# Fitting a nanobody to an NlpC/P60 domain-containing protein

How can a binder complement a surface where acidic and basic side chains mingle with histidines and nonpolar groups? That is the problem posed by this site, spread over helices and loops of an NlpC/P60 domain-containing protein.

Target sequence: MKSHDHLLDRQYDQERYNCVHFAHEAAMDLYEIDRGEALELFMQPKGEITFLPSRLKLLNPLPMPKEGCIVAFHPRLRNKPPHVGLFRGGKVLHLMEGGVSYLSEQVVMAMGFSRVSYYD

Starting nanobody: EVQLVESGGGLVQPGGSLRLSCAASGFSFRFYDMGWFRQAPGQEREFVALISWNGRSTDYEDSAKGRFTISRDNAKNTVYLQMNSLKPEDTGVYFCAASRPGRFELSNIYYWGQGTQVTVSS

Predicted complex (target, then binder):
Amino acid sequence: MKSHDHLLDRQYDQERYNCVHFAHEAAMDLYEIDRGEALELFMQPKGEITFLPSRLKLLNPLPMPKEGCIVAFHPRLRNKPPHVGLFRGGKVLHLMEGGVSYLSEQVVMAMGFSRVSYYD
Amino acid sequence: EVQLVESGGGLVQPGGSLRLSCAASGFSFRFYDMGWFRQAPGQEREFVALISWNGRSTDYEDSAKGRFTISRDNAKNTVYLQMNSLKPEDTGVYFCAASRPGRFELSNIYYWGQGTQVTVSS
Repeated sequence: MKSHDHLLDRQYDQERYNCVHFAHEAAMDLYEIDRGEALELFMQPKGEITFLPSRLKLLNPLPMPKEGCIVAFHPRLRNKPPHVGLFRGGKVLHLMEGGVSYLSEQVVMAMGFSRVSYYD
Repeated sequence: EVQLVESGGGLVQPGGSLRLSCAASGFSFRFYDMGWFRQAPGQEREFVALISWNGRSTDYEDSAKGRFTISRDNAKNTVYLQMNSLKPEDTGVYFCAASRPGRFELSNIYYWGQGTQVTVSS
């Protein structure tokens, strides 16, 4: 499995480089998959992350995660923004304001999310 | 296959104008900061202008400010450089470039175009 060490220094900025940009870069770098069409559906032009029903309908949902797929975390409370990461080696590679992390879905869910969905 | 194809270069007199275009294909254009570098013979590529992935932020090298305008059309996967009040010092090969958002500098360019020649002379 290719190392992701070169991605660990990425820094969060809502408009310039957020979790969606990171997931796009990681998919390209680690899996050579351009997930841009799918990932753009999670983000507004100013970088706000949104899970709009009309946009989610355009995605290719997966019943189970696979390597390099999108992992979408749905917030427990409406005032918390949704979050995305990349499924990798049974865990999630993702970027939040605190930096890049590589954590189990269970640990990420404990940060304020109520369910997860997967997209190709 | 990733491609950045520049067009619009040519020979122009001092004070004239040119509009460069860069047509992108083979990658998710919308996710990249885009911009232009210029290279005169015997020199390194120099930053000219950038526009952020969402088009909301631009930056220019000092001599281009007020004369050049960068823009992008994400529906057409194209970036433009409108160059007005051209000077002989603007002469060089202009390269379209794509980078990760927020990291538009020479060492972080993912994709380069082949370049288009701009010559400003009487």

All structures and effects described here come from computation, not experiment. Numbering is sequential along each chain and follows no antibody scheme. Each step is compared with the incumbent, the best design so far, which stays in place unless a variant outranks it.

## 1. Positions 31 and 32

What follows from changing phenylalanine 31 to alanine and tyrosine 32 to histidine in CDR1, the nanobody's first binding loop?

Result: Computed binding goes down sharply. In the incumbent, Phe31 nestles among the target's Val20, His21, His24, Gly36, Leu39, Glu40 and Met43, while binder Tyr32 leans on target His24. The variant cannot be placed reliably. Losing the phenyl ring is a plausible cause, though the replacements are not separated.

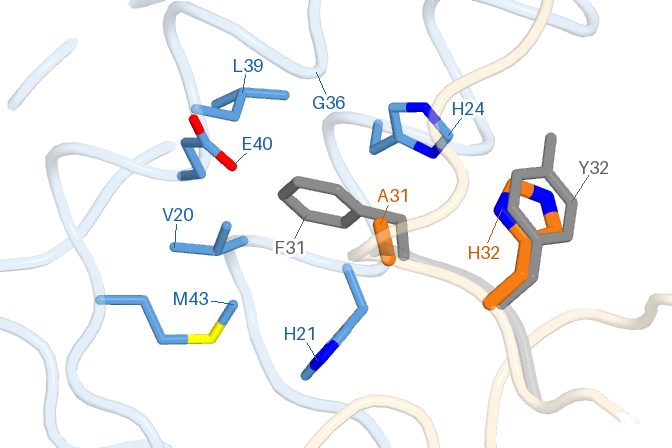
Phenylalanine 31 to alanine and tyrosine 32 to histidine, overlaid on the incumbent's pose, with old side chains gray, new ones orange and target residues, including His21, His24 and Met43, blue. These views use one predicted model apiece and draw its polar contacts as dashes; the text follows the consensus of the predictions, so the two can differ.

## 2. Positions 56 and 100

How does the design respond to arginine 56 to threonine in CDR2 plus arginine 100 to asparagine in CDR3?

Result: The pair is predicted to be advantageous, and both are carried forward. Thr56 trades a salt bridge with target Glu15 for a hydrogen bond and removes a positive charge beside target Lys46. Asn100 gives up a salt bridge to target Asp29 but keeps its packing against target Glu25, adding a hydrogen bond there. Either may outweigh losses elsewhere, including binder Asn54's hydrogen bond to Glu15.

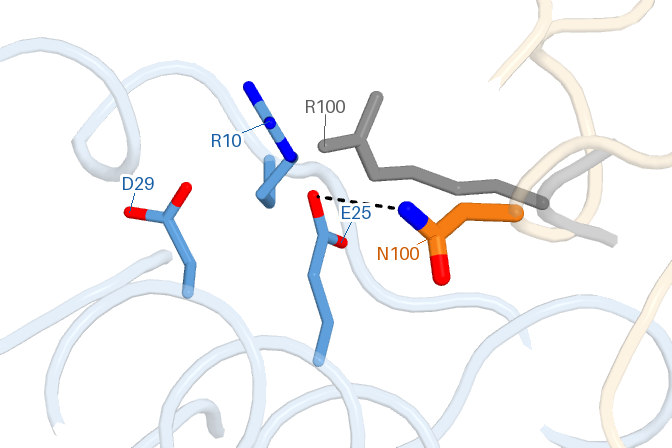
Arginine 100 to asparagine, with target Arg10, Glu25 and Asp29.

## 3. Position 54

What does asparagine 54 to threonine do in CDR2?

Result: It is predicted to be severely damaging. Asn54 hydrogen-bonds to the backbone of target Pro45, whereas threonine only grazes target Glu15. The shorter, branched side chain probably cannot reach that backbone, and rearranged hydrogen bonds in CDR1 do not compensate.

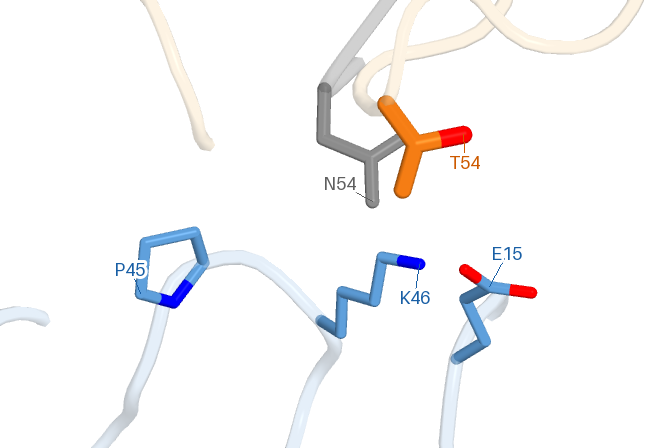
Asparagine 54 to threonine, near target Glu15, Pro45 and Lys46.

## 4. Positions 30 and 103

What is the effect of arginine 30 to alanine in CDR1 with arginine 103 to tryptophan in CDR3?

Result: Together they are predicted to diminish binding greatly. In the incumbent, Arg30 rests against target Glu40, and Arg103 against target Arg10 despite their like charges. The variant has no dependable modelled position, so contacts cannot show which replacement is responsible.

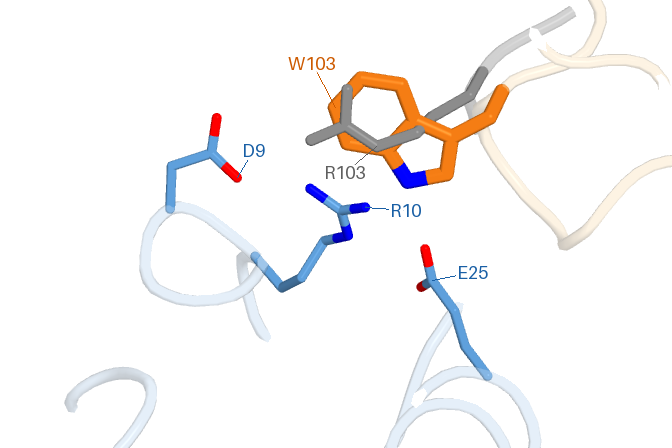
Arginine 103 to tryptophan, with target Asp9, Arg10 and Glu25.

## 5. Positions 30 and 32

How does CDR1 take arginine 30 to glycine alongside tyrosine 32 to isoleucine?

Result: Computed binding falls steeply. The side chains that meet target Glu40 and His24 are both replaced, and how the variant docks is uncertain. Glycine may also loosen the loop.

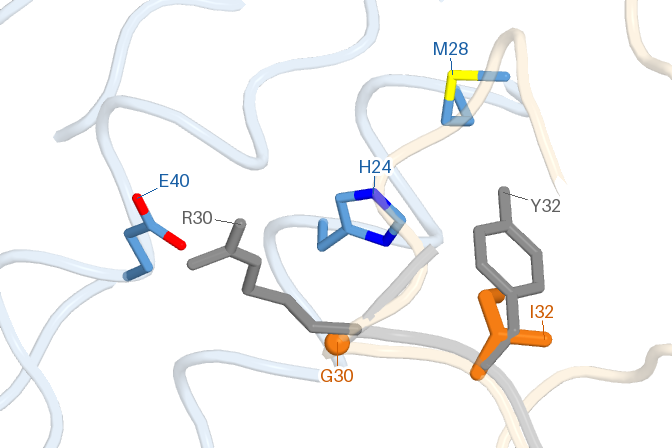
Arginine 30 to glycine and tyrosine 32 to isoleucine, with target His24, Met28 and Glu40.

## 6. Position 28

What comes of changing serine 28 to asparagine in CDR1?

Result: The replacement is predicted to be damaging. Ser28 makes both backbone and side-chain hydrogen bonds with target Asp34. Asparagine still bonds to Asp34 and touches target Gly36, but the backbone bond disappears, suggesting that the smaller serine allows a better approach.

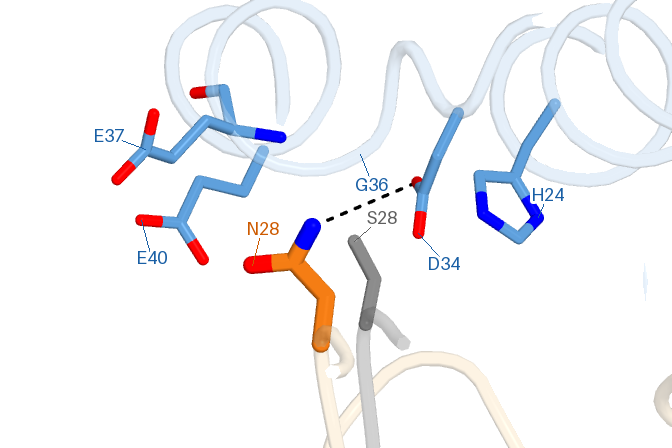
Serine 28 to asparagine, among target residues including Asp34 and Gly36.

## 7. Position 52

What happens on changing serine 52 to tryptophan in CDR2?

Result: This is predicted to boost binding greatly, and Trp52 joins the incumbent. Serine has no lasting target contact, while the broad indole ring lies against target Glu15 and Arg16, probably covering the nonpolar stretches of these charged residues. Nearby, binder Asn54 regains its hydrogen bond to Glu15, and binder Trp53 and Thr56 meet target Lys46.

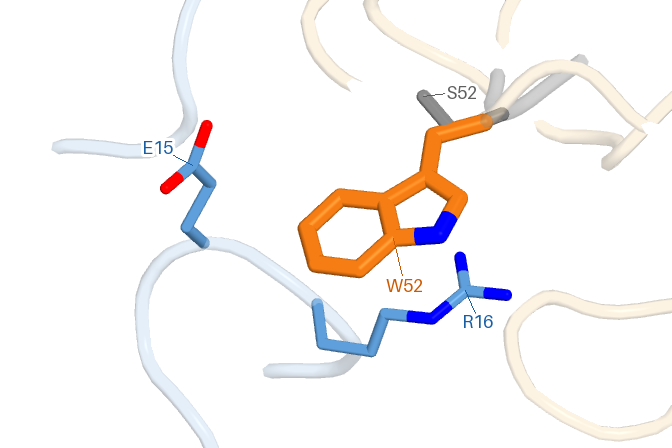
Serine 52 to tryptophan, beside target Glu15 and Arg16.

## 8. Positions 56 and 110

How do threonine 56 to arginine in CDR2 and tyrosine 110 to aspartate in CDR3 fare together?

Result: Computed binding goes up, and both replacements are kept. Arg56 restores the salt bridge to target Glu15, although it lies close to the positive target Lys46. Tyr110 only brushes target Met28 and Asp29, and aspartate makes no persistent contact. Binder Trp53 loses some packing but gains hydrogen bonds to the target's His21 and Arg16 backbone. Since removing Arg56 also accompanies a gain in step 2, its own contribution is unresolved.

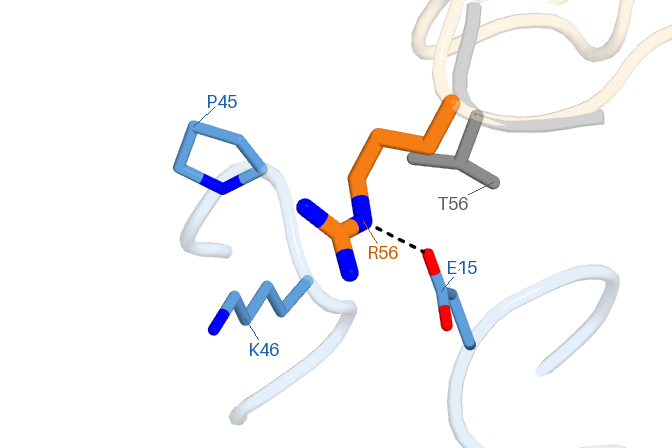
Threonine 56 to arginine, with target Glu15, Pro45 and Lys46.

## 9. Position 32

What does tyrosine 32 to threonine do by itself in CDR1?

Result: It is predicted to diminish binding. Tyrosine's ring sits against target His24, while threonine holds no stable contact, presumably because it is too short to span the gap.

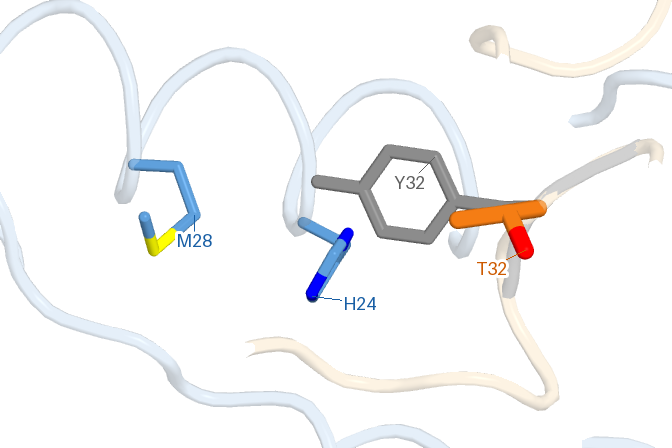
Tyrosine 32 to threonine, near target His24 and Met28.

## 10. Positions 100 and 103

What follows from asparagine 100 to arginine with arginine 103 to glycine, both in CDR3?

Result: The combination is predicted to be highly damaging. Where Asn100 packs against target Glu25, arginine forms a salt bridge but also approaches the like-charged target Arg10. Gly103 loses the packing against Arg10 and merely skims target Arg16. Binder Tyr32 also leaves target His24, and binder Trp53 loses its hydrogen bond to target His21, so the cost may be spread across the interface.

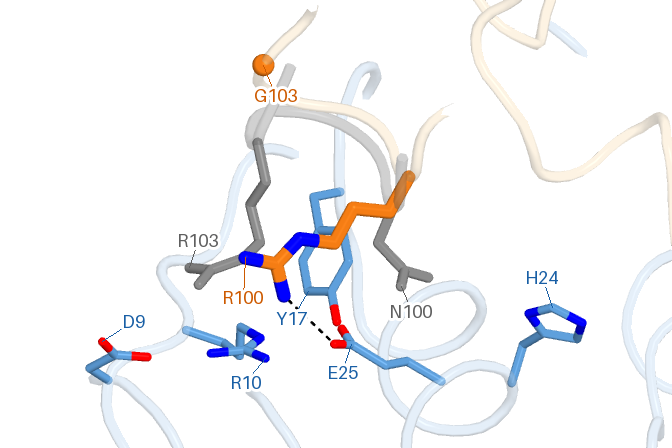
Asparagine 100 to arginine and arginine 103 to glycine, with target residues including Arg10, Tyr17 and Glu25.

## 11. Position 30

How does the design respond to arginine 30 to lysine in CDR1?

Result: Lysine is predicted to be tolerated, with essentially no change, so the incumbent keeps arginine. Both side chains lie against target Glu40 and form a salt bridge with it, suggesting that either long, positive residue serves.

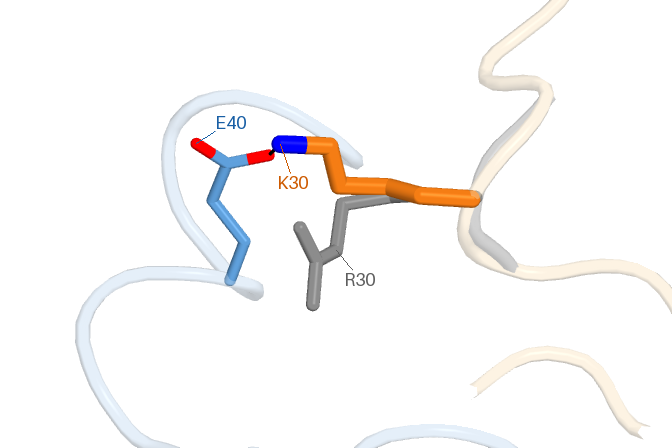
Arginine 30 to lysine, beside target Glu40.

## 12. Positions 103 and 107

What is the effect in CDR3 of arginine 103 to tyrosine plus serine 107 to glycine?

Result: Computed binding goes down. Tyr103 stays against target Arg10, removes the like-charge pairing and hydrogen-bonds to the backbone of target Gln11. Neither residue at binder position 107 consistently touches the target. These contacts do not explain the decline.

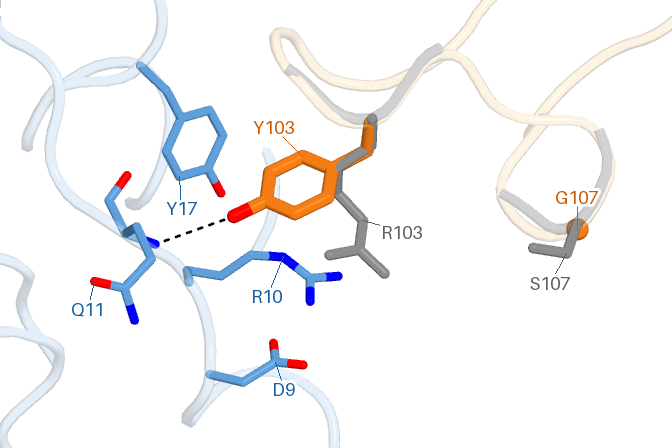
Arginine 103 to tyrosine and serine 107 to glycine, with target Asp9, Arg10, Gln11 and Tyr17.

## 13. Position 54

What comes of changing asparagine 54 to methionine in CDR2?

Result: A large drop in computed binding follows. Methionine touches target Pro45 but makes neither of asparagine's hydrogen bonds, to target Glu15 and the Pro45 backbone. Binder Arg56 loses its salt bridge too. Taken with step 3, this suggests that the position needs both polarity and suitable reach.

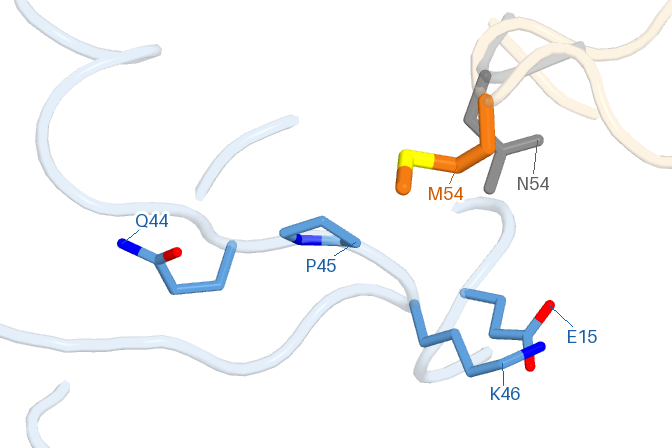
Asparagine 54 to methionine, near target Glu15, Gln44, Pro45 and Lys46.

## 14. Positions 32 and 56

How do tyrosine 32 to tryptophan in CDR1 and arginine 56 to aspartate in CDR2 fare?

Result: They are predicted to diminish binding markedly. Trp32 preserves the contact with target His24. Asp56 reverses the charge pairing, forming a salt bridge with target Lys46 while facing the negative target Glu15. Binder Trp53 loses its hydrogen bond to target His21 and its packing against target Arg16 and Pro45. Either the reversed charge or the bulkier ring could be responsible.

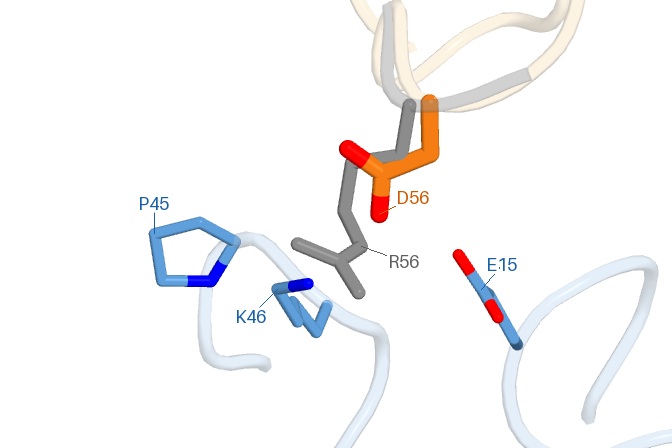
Arginine 56 to aspartate, with target Glu15, Pro45 and Lys46.

## 15. Positions 52 and 102

What happens with tryptophan 52 to serine in CDR2 and glycine 102 to arginine in CDR3?

Result: This pair is predicted to be very damaging. No trustworthy arrangement of the complex emerges. Removing the ring that covers target Glu15 and Arg16 undoes step 7 and probably contributes. Arginine may also crowd the spot where Gly102 lightly touches target Arg16.

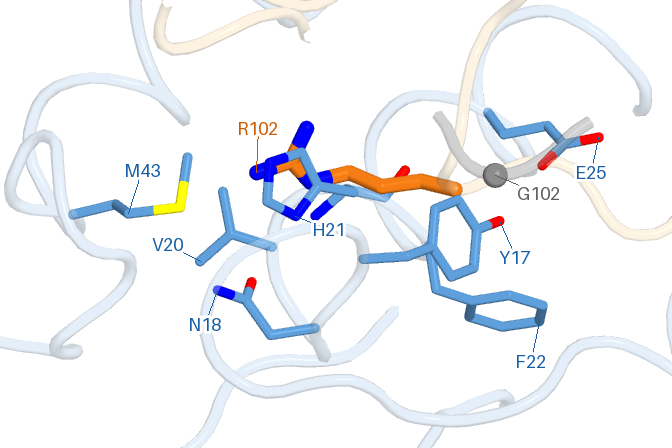
Glycine 102 to arginine, overlaid on the incumbent's pose, with target residues including Tyr17, His21 and Glu25.

## What this target asks of a binder

The best design is the incumbent from step 8, which carries Trp52, Asn100 and Asp110, with position 56 back at its starting arginine. Its predicted binding is far better than the starting nanobody's, and its interface is modelled with confidence.

Final sequence: EVQLVESGGGLVQPGGSLRLSCAASGFSFRFYDMGWFRQAPGQEREFVALIWWNGRSTDYEDSAKGRFTISRDNAKNTVYLQMNSLKPEDTGVYFCAASNPGRFELSNIDYWGQGTQVTVSS

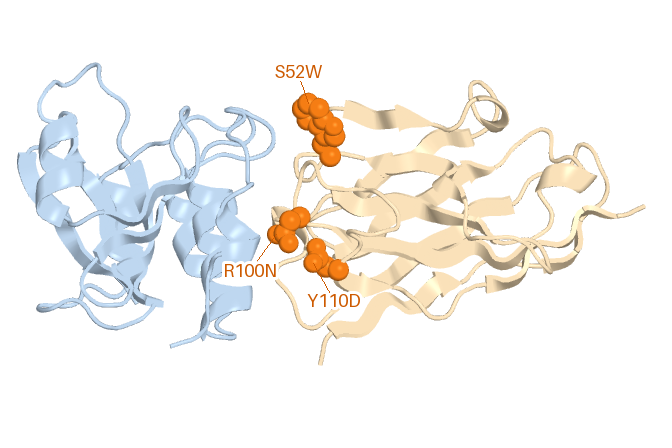
The final complex, with the target pale blue, the binder pale orange and side chains that differ from the start as orange spheres.

In the binder's CDR1, the predictions favor a small hydrogen-bonding serine at 28, arginine or lysine at 30, and the rings of Phe31 and Tyr32 against the target's helices. Binder Asp33 pairs with target Arg16, though it is never varied.

In CDR2, they favor a broad tryptophan ring at 52 and asparagine's amide at 54, each supported by single replacements. Between them, the unvaried Trp53 supplies packing and hydrogen bonds. Position 56 accommodates arginine or threonine, both of which engage target Glu15.

In CDR3, the favored design places Asn100, Pro101 and Arg103 against target Glu25, Tyr17 and Arg10 respectively, although all replacements in this loop come in pairs.

The predictions argue against asparagine at 28, threonine at 32, and threonine or methionine at 54. More tentatively, they discourage trimming positions 30 and 31, placing aspartate at 56, enlarging Gly102, or replacing Arg103 merely because it sits beside a like charge.